# Interface mutations in a minibinder against a DUF6385 domain-containing protein

Target, DUF6385 domain-containing protein from Alicyclobacillus (possibly one domain of it): MTRPKIRARRSALIFLEQRYTVLATDEFVPLPLEDISHAVQYVYLIHNTGDADAQVFVQVGTDHESLADDLEGILTIRSNQTTVVTPLRFSKFVRLLYRCADPEKTTKLRIVFQAQILR

Starting minibinder: RDLLRDQIAEIRETVEEFEQLRRDNFPNERDPDDILIPSIKAPKDAVPETLEAIDEIKREFRDRFNIEIHRVSETSGTILFRIEFTPREQ

A model of the two together, with the target as the first chain:
Amino acid sequence: MTRPKIRARRSALIFLEQRYTVLATDEFVPLPLEDISHAVQYVYLIHNTGDADAQVFVQVGTDHESLADDLEGILTIRSNQTTVVTPLRFSKFVRLLYRCADPEKTTKLRIVFQAQILR
Amino acid sequence: RDLLRDQIAEIRETVEEFEQLRRDNFPNERDPDDILIPSIKAPKDAVPETLEAIDEIKREFRDRFNIEIHRVSETSGTILFRIEFTPREQ
Repeated sequence: MTRPKIRARRSALIFLEQRYTVLATDEFVPLPLEDISHAVQYVYLIHNTGDADAQVFVQVGTDHESLADDLEGILTIRSNQTTVVTPLRFSKFVRLLYRCADPEKTTKLRIVFQAQILR
Repeated sequence: RDLLRDQIAEIRETVEEFEQLRRDNFPNERDPDDILIPSIKAPKDAVPETLEAIDEIKREFRDRFNIEIHRVSETSGTILFRIEFTPREQ
């Protein structure tokens, strides 16, 4: 049996971006899952455009029922602050969870998921 | 009941504000893909009322958005819904 002839095809890096505008209330809400199974790298960029502190954390896992919190824990994002979140754990899916830190207030976040995908 | 009405009013205001900002900021371009996500809390015994109110929102905005509803958590006595407003291509 001869080995198949391997012809190298150069993979292309594709830049993917998804934007969300969210109203953060007093309970954590997950964003939709993002597929990172083929991502070389990915980030969440989060801008708090409202008047109250926001709190966020990241989960990774294999599906919506098999998710674990990332090691970075809960981050606080002050009004008018922009922060970058990169999960420390590898998995097939990732999602961000967000809330307003003050149970008496709401705030607004602009959240951008960005990934470089090998195809 | 009063909580539901307040939440629905806030969702309407948020959607109209979101639309106005898009018109003001992108008058000559196709909008970037930006999904608006309010949420709504409902006591378990008010879920049918909450879903009816969300259906009214869906009918009101269906020409401008594709709207999806997801049940995202349940705590003692309360269910949290995420509502995703995806602008339609026009």

All structures and binding effects described here were computed from models, and none has been tested by experiment.

## Strand 4, strand 1 and helix 1

The first design placed tryptophan in place of Arg82 on the binder's strand 4. Arg82 had packed against the target's Val29 and Pro32, and its side chain had hydrogen-bonded to the backbone of the target's Pro30. The tryptophan variant was predicted to lose a great deal of affinity for the target, so the starting design remained the running best. The model gave no reliable placement for Trp82; its bulk and lack of charge may have suited this site poorly.

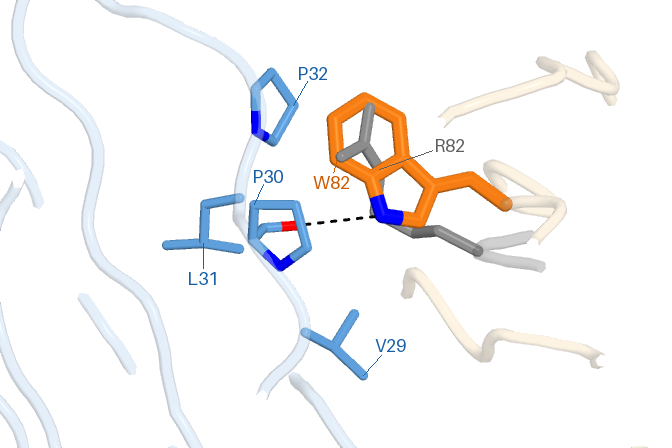
Tryptophan in place of Arg82, with the old side chain in gray, the new one in orange and the target's Val29, Pro30, Leu31 and Pro32 in blue. The close-ups each come from a single predicted structure, whose polar contacts are dashed; the description keeps to bonds found in a majority of the models.

The next design combined glutamine in place of Glu17 on helix 1 with serine in place of Ile37 on strand 1. Glu17 had formed a salt bridge with the target's Lys108; Ile37 had packed on the target's Tyr20 and Val22 and shared backbone hydrogen bonds with Thr21 and Leu23. With both mutations introduced, the predicted verdict for binding was severe impairment, and neither was kept. No dependable contacts could be read for either new residue. Lost charge and lost greasy surface are both plausible causes, but the pair cannot be separated.

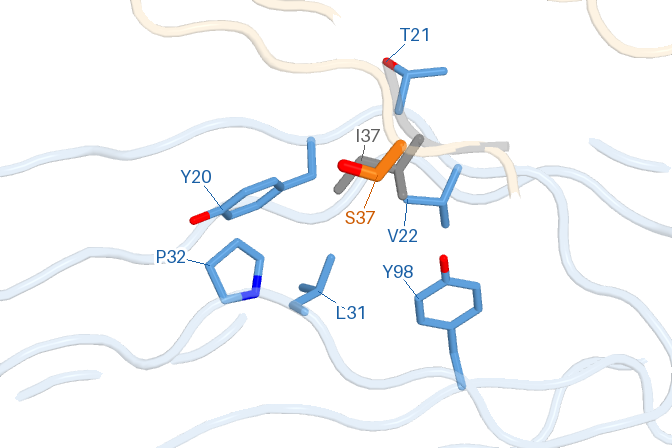
Serine in place of Ile37, shown with the target's Tyr20, Thr21, Val22, Leu31, Pro32 and Tyr98.

A single mutation followed on helix 1: tyrosine in place of Leu21, which had made no lasting contact with the target. With the running best as the baseline, this mutation was predicted to raise affinity for the target, and it was carried forward. Tyr21 packed against the target's Arg110, probably because its larger aromatic side chain offered that residue a surface that leucine had not.

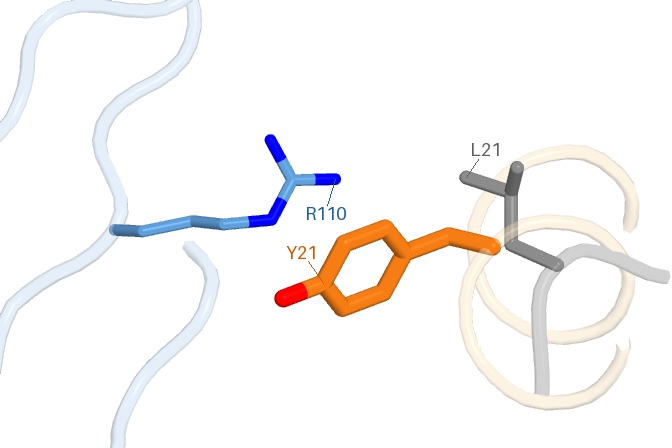
Tyrosine in place of Leu21, shown with the target's Arg110.

## The loop into strand 1

Two loop mutations came next: asparagine in place of Asp33 and alanine in place of Ser39. Asp33 had only brushed the target's Gln18 and Arg19, and Ser39 had lain lightly against Leu23, Thr25 and Val29. The double variant was predicted to gain affinity for the target and became the running best. The side chain of Asn33 now hydrogen-bonded to the backbone of the target's Glu17, while its own backbone paired with Arg19. The binder's Phe26 packed on that arginine, and Glu29 and Asp34 formed salt bridges with it. Ala39 touched the target no more than serine had. Removing a negative charge near the target's Glu17 may have helped, though the two mutations were not tested apart.

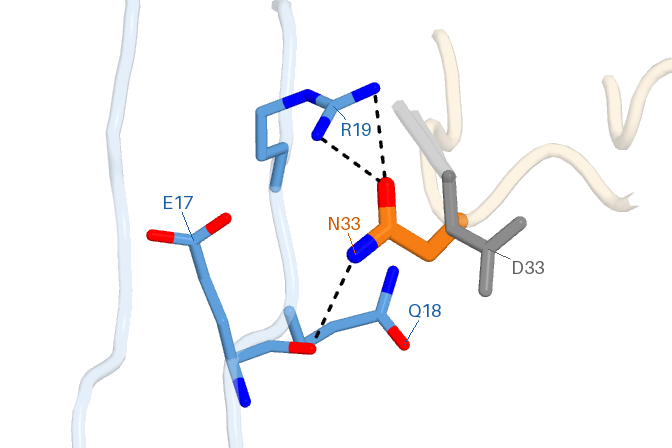
Asparagine in place of Asp33, shown with the target's Glu17, Gln18 and Arg19.

The following design had proline in place of Ile35 on strand 1 and threonine in place of Glu84 on strand 4. Ile35 had packed on the target's Gln18 and Tyr20 and made backbone hydrogen bonds with Arg19 and Thr21; Glu84 had scarcely met Pro32. With these mutations introduced, the predicted verdict for binding was severe impairment, and the running best stood. Pro35 kept Tyr20 and the backbone bond to Thr21 but lost Gln18 and the bond to Arg19. Proline lacks the backbone hydrogen of other residues, a likely handicap in a strand paired with the target.

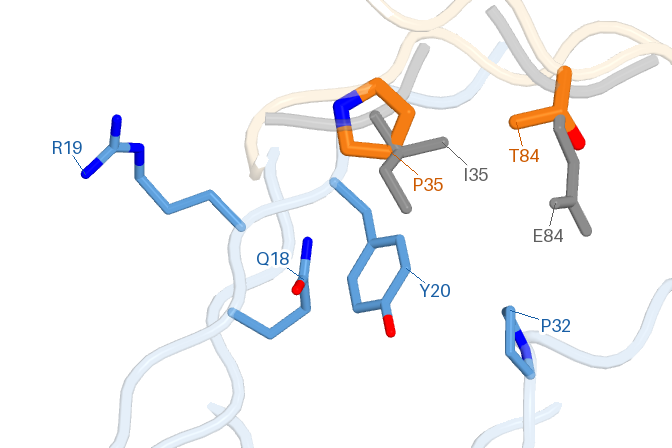
Proline in place of Ile35 and threonine in place of Glu84, shown with the target's Gln18, Arg19, Tyr20 and Pro32.

Glutamine then replaced Glu29, which had bridged to the target's Arg19, and tyrosine replaced Asn33, with its side-chain bond to the backbone of Glu17 and its backbone pairing with Arg19. With the running best as the baseline, this pair was predicted to lower affinity for the target, and it was dropped. Gln29 made no steady contact. Tyr33 kept the Arg19 pairing and gained a backbone hydrogen bond to Gln18, but lost the bond to Glu17. Phe26 and Asp34 also let go of Arg19. An uncharged glutamine cannot form a salt bridge, which probably contributed.

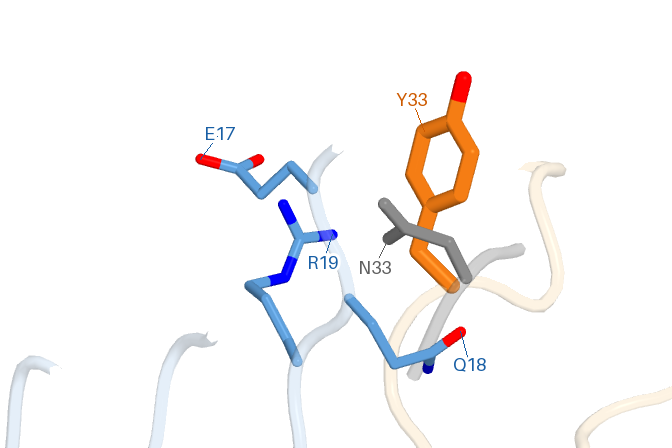
Tyrosine in place of Asn33, shown with the target's Glu17, Gln18 and Arg19.

## Strand 4, helix 1 and the neighboring loops

Histidine was next tried in place of Arg82, which in the running best packed on the target's Val29 and hydrogen-bonded to the backbone of Pro30. The histidine variant was predicted to keep roughly the affinity of the running best, which was left unchanged. His82 still packed on Val29 but lost the Pro30 bond. Elsewhere, the binder's Lys41 and Ser73 gained polar contacts with the target's Glu27, while Leu80 came away from Val29 and Val72 moved from Pro30 to Val29. These gains may have offset the losses.

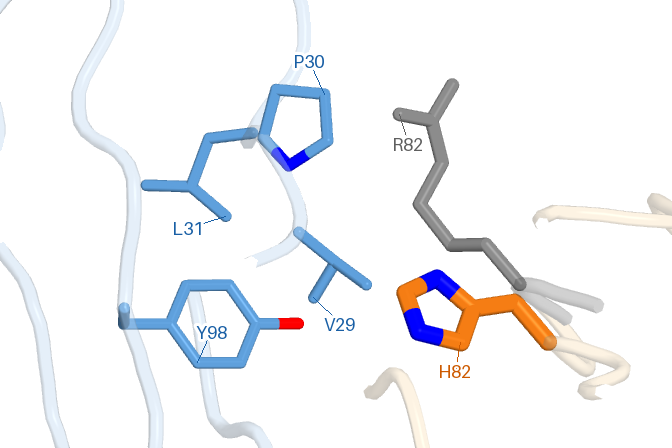
Histidine in place of Arg82, shown with the target's Val29, Pro30, Leu31 and Tyr98.

Another design put tryptophan in place of Glu17, the partner of the target's Lys108, and isoleucine in place of Ala39, which had rested lightly near Leu23, Thr25 and Val29. With both introduced, the predicted verdict for binding was severe impairment, and neither was kept. Trp17 packed on Thr21 and Lys108, Ile39 packed on Thr25 and Val29, and Asp34 bridged to the target's Arg110. Added contact therefore does not explain the result; losing the negative charge opposite Lys108 is one possible cost.

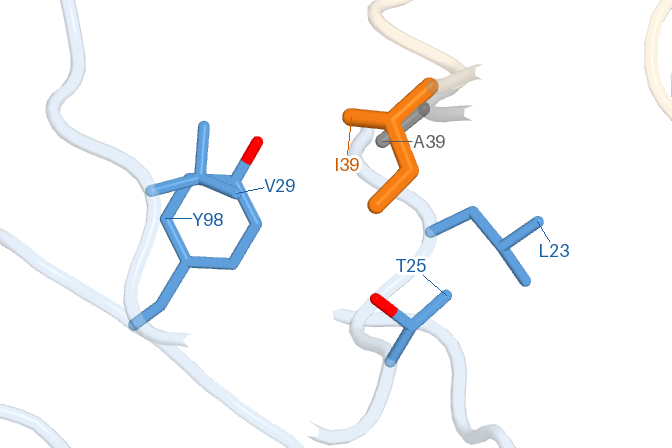
Isoleucine in place of Ala39, shown with the target's Leu23, Thr25, Val29 and Tyr98.

Alanine then replaced Phe26, which had packed on the target's Arg19, and threonine replaced Val72 on strand 3, which had packed on Pro30. With the running best as the baseline, the pair was predicted to lower affinity for the target sharply, and it was set aside. Ala26 reached nothing, and Thr72 only grazed Val29. Glu29 lost its salt bridge with Arg19, and Asn33 its bond to the backbone of Glu17. The smaller alanine probably left Arg19 less well covered.

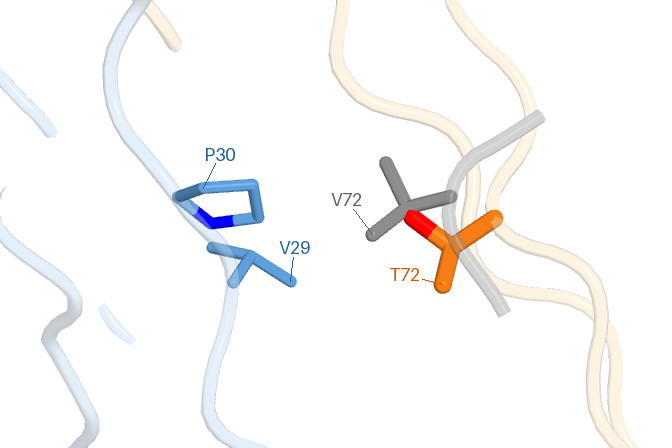
Threonine in place of Val72, shown with the target's Val29 and Pro30.

Phe26 was revisited with lysine, alongside phenylalanine in place of Leu36, a strand 1 residue packed on the target's Thr21. This double variant was predicted to lose much of its affinity for the target, and the running best held. Neither new side chain could be placed with confidence. A positive lysine would be a poor match for the target's Arg19, but the part played by Phe36 is unknown.

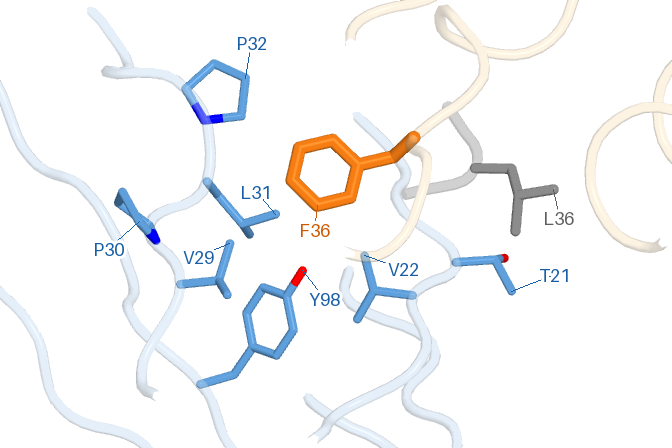
Phenylalanine in place of Leu36, shown with the target's Thr21, Val22, Val29, Pro30, Leu31, Pro32 and Tyr98.

## Helix 1, strand 4 and the loop after strand 1

Serine next replaced Glu10 on helix 1, and tyrosine replaced Leu80 on strand 4. Glu10 had packed on the target's Leu23 and Thr106 and hydrogen-bonded to Thr106; Leu80 had packed on Val29. With these mutations introduced, the predicted verdict for binding was improvement, and both were carried forward. Ser10 retained only a light touch on Leu23. Tyr80 packed on the target's Asp26 and Glu27 and hydrogen-bonded to Asp26, while Ala39 now packed on Leu23 and Arg82 on Leu31. Tyrosine's polar hydroxyl likely suited the acidic pair better than leucine did, though the serine's share is unresolved.

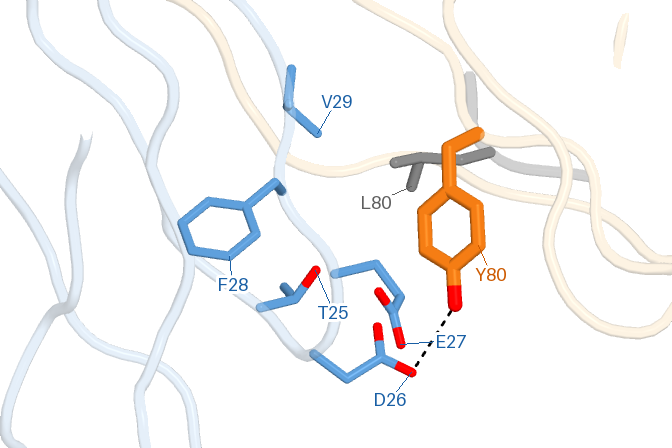
Tyrosine in place of Leu80, shown with the target's Thr25, Asp26, Glu27, Phe28 and Val29.

The next design carried leucine in place of Pro38, which had lightly touched the target's Leu23, and proline in place of Lys41, which had bridged to Asp26. With the running best as the baseline, the pair was predicted to lower affinity for the target greatly, and it was rejected. Leu38 did pack on Leu23, but Pro41 made no steady contact, and Tyr80 lost its hold on Asp26. Proline has no charge with which to answer that aspartate, a probable part of the cost.

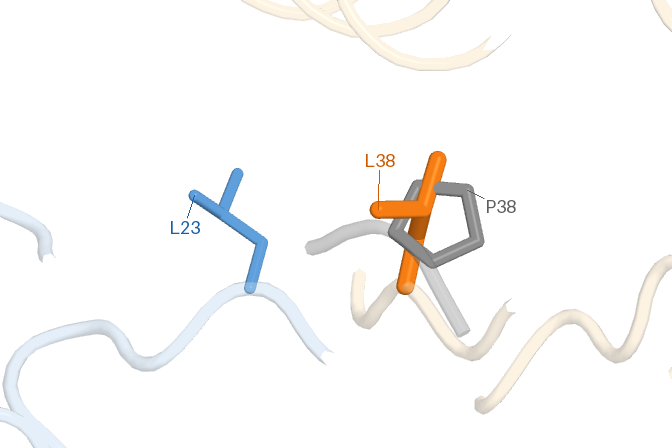
Leucine in place of Pro38, shown with the target's Leu23.

Tyrosine in place of Ile37 was then joined by phenylalanine in place of Arg82. Ile37 had packed on the target's Val22 and paired with the backbone of Thr21 and Leu23; Arg82 had packed on Val29, Leu31 and Pro32 and bonded to the backbone of Pro30. The double variant was predicted to lose affinity for the target by a wide margin, and the running best was retained. Tyr37 packed on Leu31 and Pro32 but gave up Val22 and the Leu23 pairing, while Phe82 kept only Val29. Phenylalanine's lack of polar groups may explain the lost Pro30 bond.

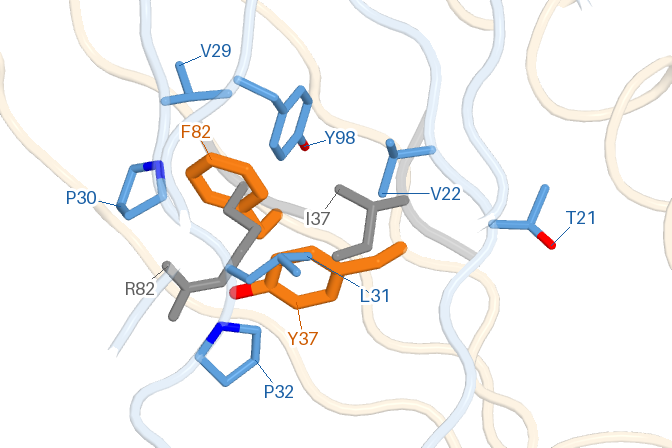
Tyrosine in place of Ile37 and phenylalanine in place of Arg82, shown with the target's Thr21, Val22, Val29, Pro30, Leu31, Pro32 and Tyr98.

## Helix 2 and the edge of strand 1

Aspartate was tried in place of Glu56 on helix 2, a residue with no steady target contact. With this mutation introduced, the predicted verdict for binding was essentially no change, and the running best stayed in place. Asp56 also stood clear of the target, and it kept the same charge, so a neutral result is unsurprising.

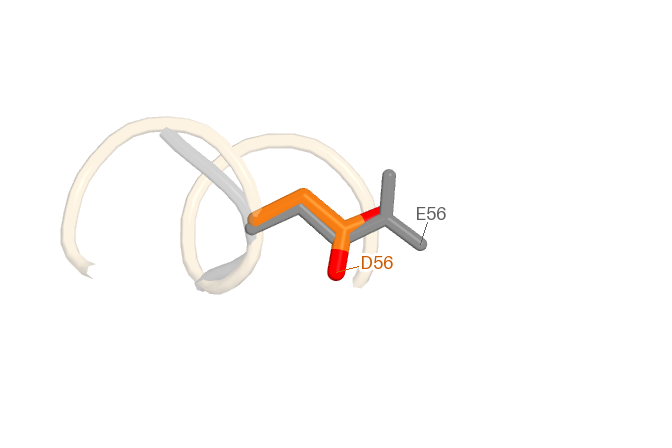
Aspartate in place of Glu56, with no target residue near enough to be drawn.

Lysine in place of Asn33 was paired with phenylalanine in place of Ile37. Asn33 had bonded to the backbone of the target's Glu17 and paired with Arg19; Ile37 had its Val22 packing and its backbone bonds to Thr21 and Leu23. With the running best as the baseline, the pair was predicted to lower affinity for the target, and it was not adopted. Phe37 kept those contacts and added Tyr20, Leu31 and Pro32. Lys33 kept the Arg19 pairing and gained a backbone bond to Gln18, but lost the side-chain bond to Glu17, a loss that may have outweighed the extra packing.

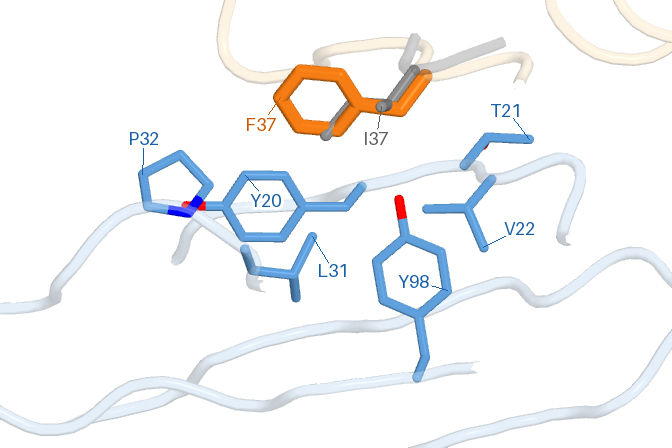
Phenylalanine in place of Ile37, shown with the target's Tyr20, Thr21, Val22, Leu31, Pro32 and Tyr98.

Arginine next replaced Tyr21, which had packed on the target's Arg110, and alanine replaced Asn33, with its bonds to Glu17 and Arg19. This variant was predicted to lose affinity for the target heavily, and the running best was unchanged. Arg21 sat close to Arg110, where like charges would be expected to repel. Ala33 packed on Gln18 and kept its backbone pairing, but not the Glu17 bond, and Phe26 and Glu29 both lost Arg19.

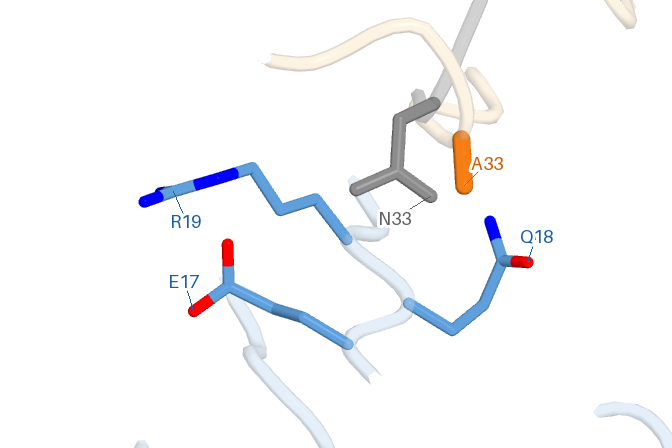
Alanine in place of Asn33, shown with the target's Glu17, Gln18 and Arg19.

Asparagine then replaced Ile37, the residue seated on the target's Val22 and paired with Thr21 and Leu23, while histidine replaced Thr75 on strand 3, which had only skimmed Glu27. With both introduced, the predicted verdict for binding was severe impairment, and neither was kept. The new contacts could not be modeled reliably. Polar asparagine was probably a poor substitute for isoleucine beside Val22.

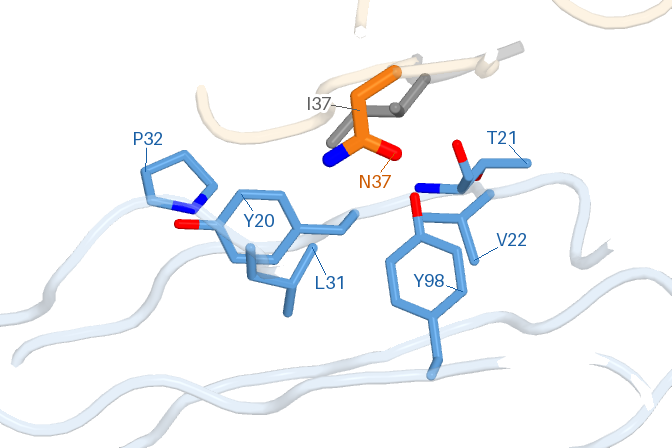
Asparagine in place of Ile37, laid onto the earlier design's pose, with the target's Tyr20, Thr21, Val22, Leu31, Pro32 and Tyr98.

## Helix 1 and strand 4 revisited

Lysine was placed at Tyr21, the residue packed on the target's Arg110, together with aspartate in place of Glu84, which had barely met Pro32. With the running best as the baseline, the pair was predicted to lower affinity for the target, and it was discarded. Lys21 lay near both Lys108 and Arg110, an unfavorable meeting of positive charges, while Asp84 behaved much as glutamate had. Phe26 and Glu29 also lost Arg19, although the binder's Asp31 formed a new salt bridge with it.

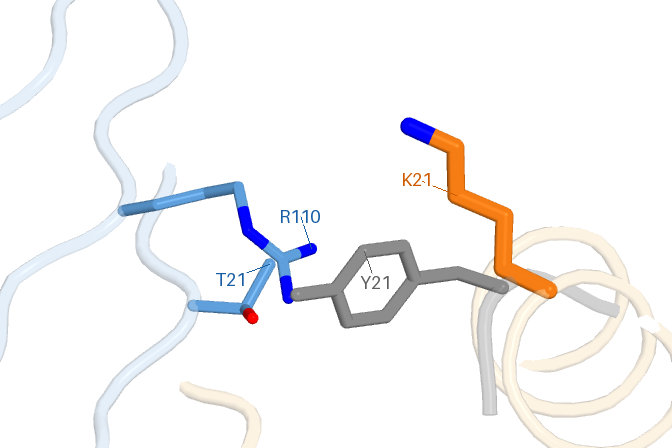
Lysine in place of Tyr21, shown with the target's Thr21 and Arg110.

The last design returned leucine to position 21 in place of Tyr21, which had packed on the target's Arg110, and put glutamine in place of Arg82, which had packed on Val29, Leu31 and Pro32 and bonded to the backbone of Pro30. The double variant was predicted to lose a great deal of affinity for the target, so the running best survived. Leu21 still packed on Arg110. Gln82 kept Val29 and the Pro30 bond and gained a hydrogen bond to Tyr98, but lost Leu31 and Pro32. Glu29 and Asp34 lost their salt bridges with Arg19. These local changes only partly account for so large a predicted drop.

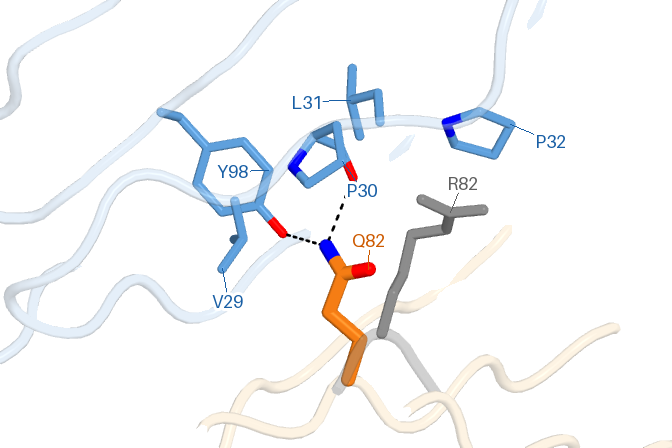
Glutamine in place of Arg82, shown with the target's Val29, Pro30, Leu31, Pro32 and Tyr98.

## The final design

The overall best was the design that introduced Ser10 and Tyr80, built on the earlier Tyr21, Asn33 and Ala39. It was predicted to bind far better than the starting design, and its interface was modeled with confidence.

Final minibinder: RDLLRDQIASIRETVEEFEQYRRDNFPNERDPNDILIPAIKAPKDAVPETLEAIDEIKREFRDRFNIEIHRVSETSGTIYFRIEFTPREQ

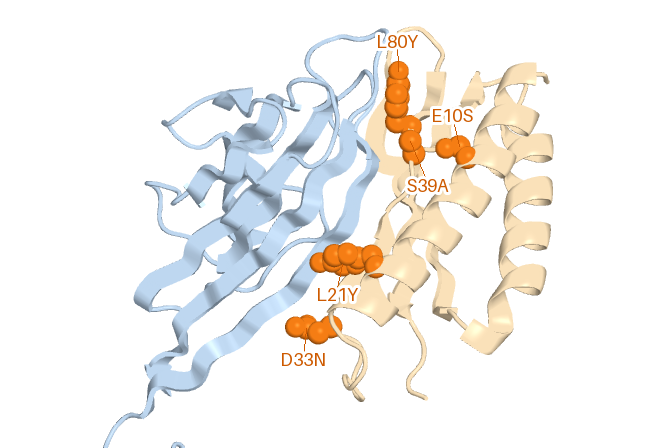
The whole final complex, with the target in pale blue, the binder in pale orange and the side chains that differ from the start as orange spheres.

## What this target wants from a binder

The predictions favored a strand 1 that pairs with the target's Arg19, Thr21 and Leu23. Position 35 appeared to need a residue other than proline, and position 37 a greasy one: isoleucine outlasted serine, asparagine, tyrosine and phenylalanine, though each was tested with a partner. Asparagine at 33 was favored for its side-chain bond to the backbone of Glu17, which tyrosine, lysine and alanine all lost.

Around the target's Arg19, the models favored aromatic Phe26 with acidic Glu29 and Asp34. On helix 1, they favored an acid at 17 facing Lys108 and tyrosine at 21 against Arg110; added positive charge at 21 is best avoided. Tyr21 has the clearest support, having been introduced alone.

At the target's acidic Asp26 and Glu27, Lys41 and Tyr80 looked well suited, though neither was isolated. Arg82 was favored beside Val29, Pro30, Leu31 and Pro32: tryptophan alone was much worse, and histidine was roughly neutral in an earlier background. Extra contact was no guarantee of a better prediction, and paired mutations leave each residue's own share uncertain.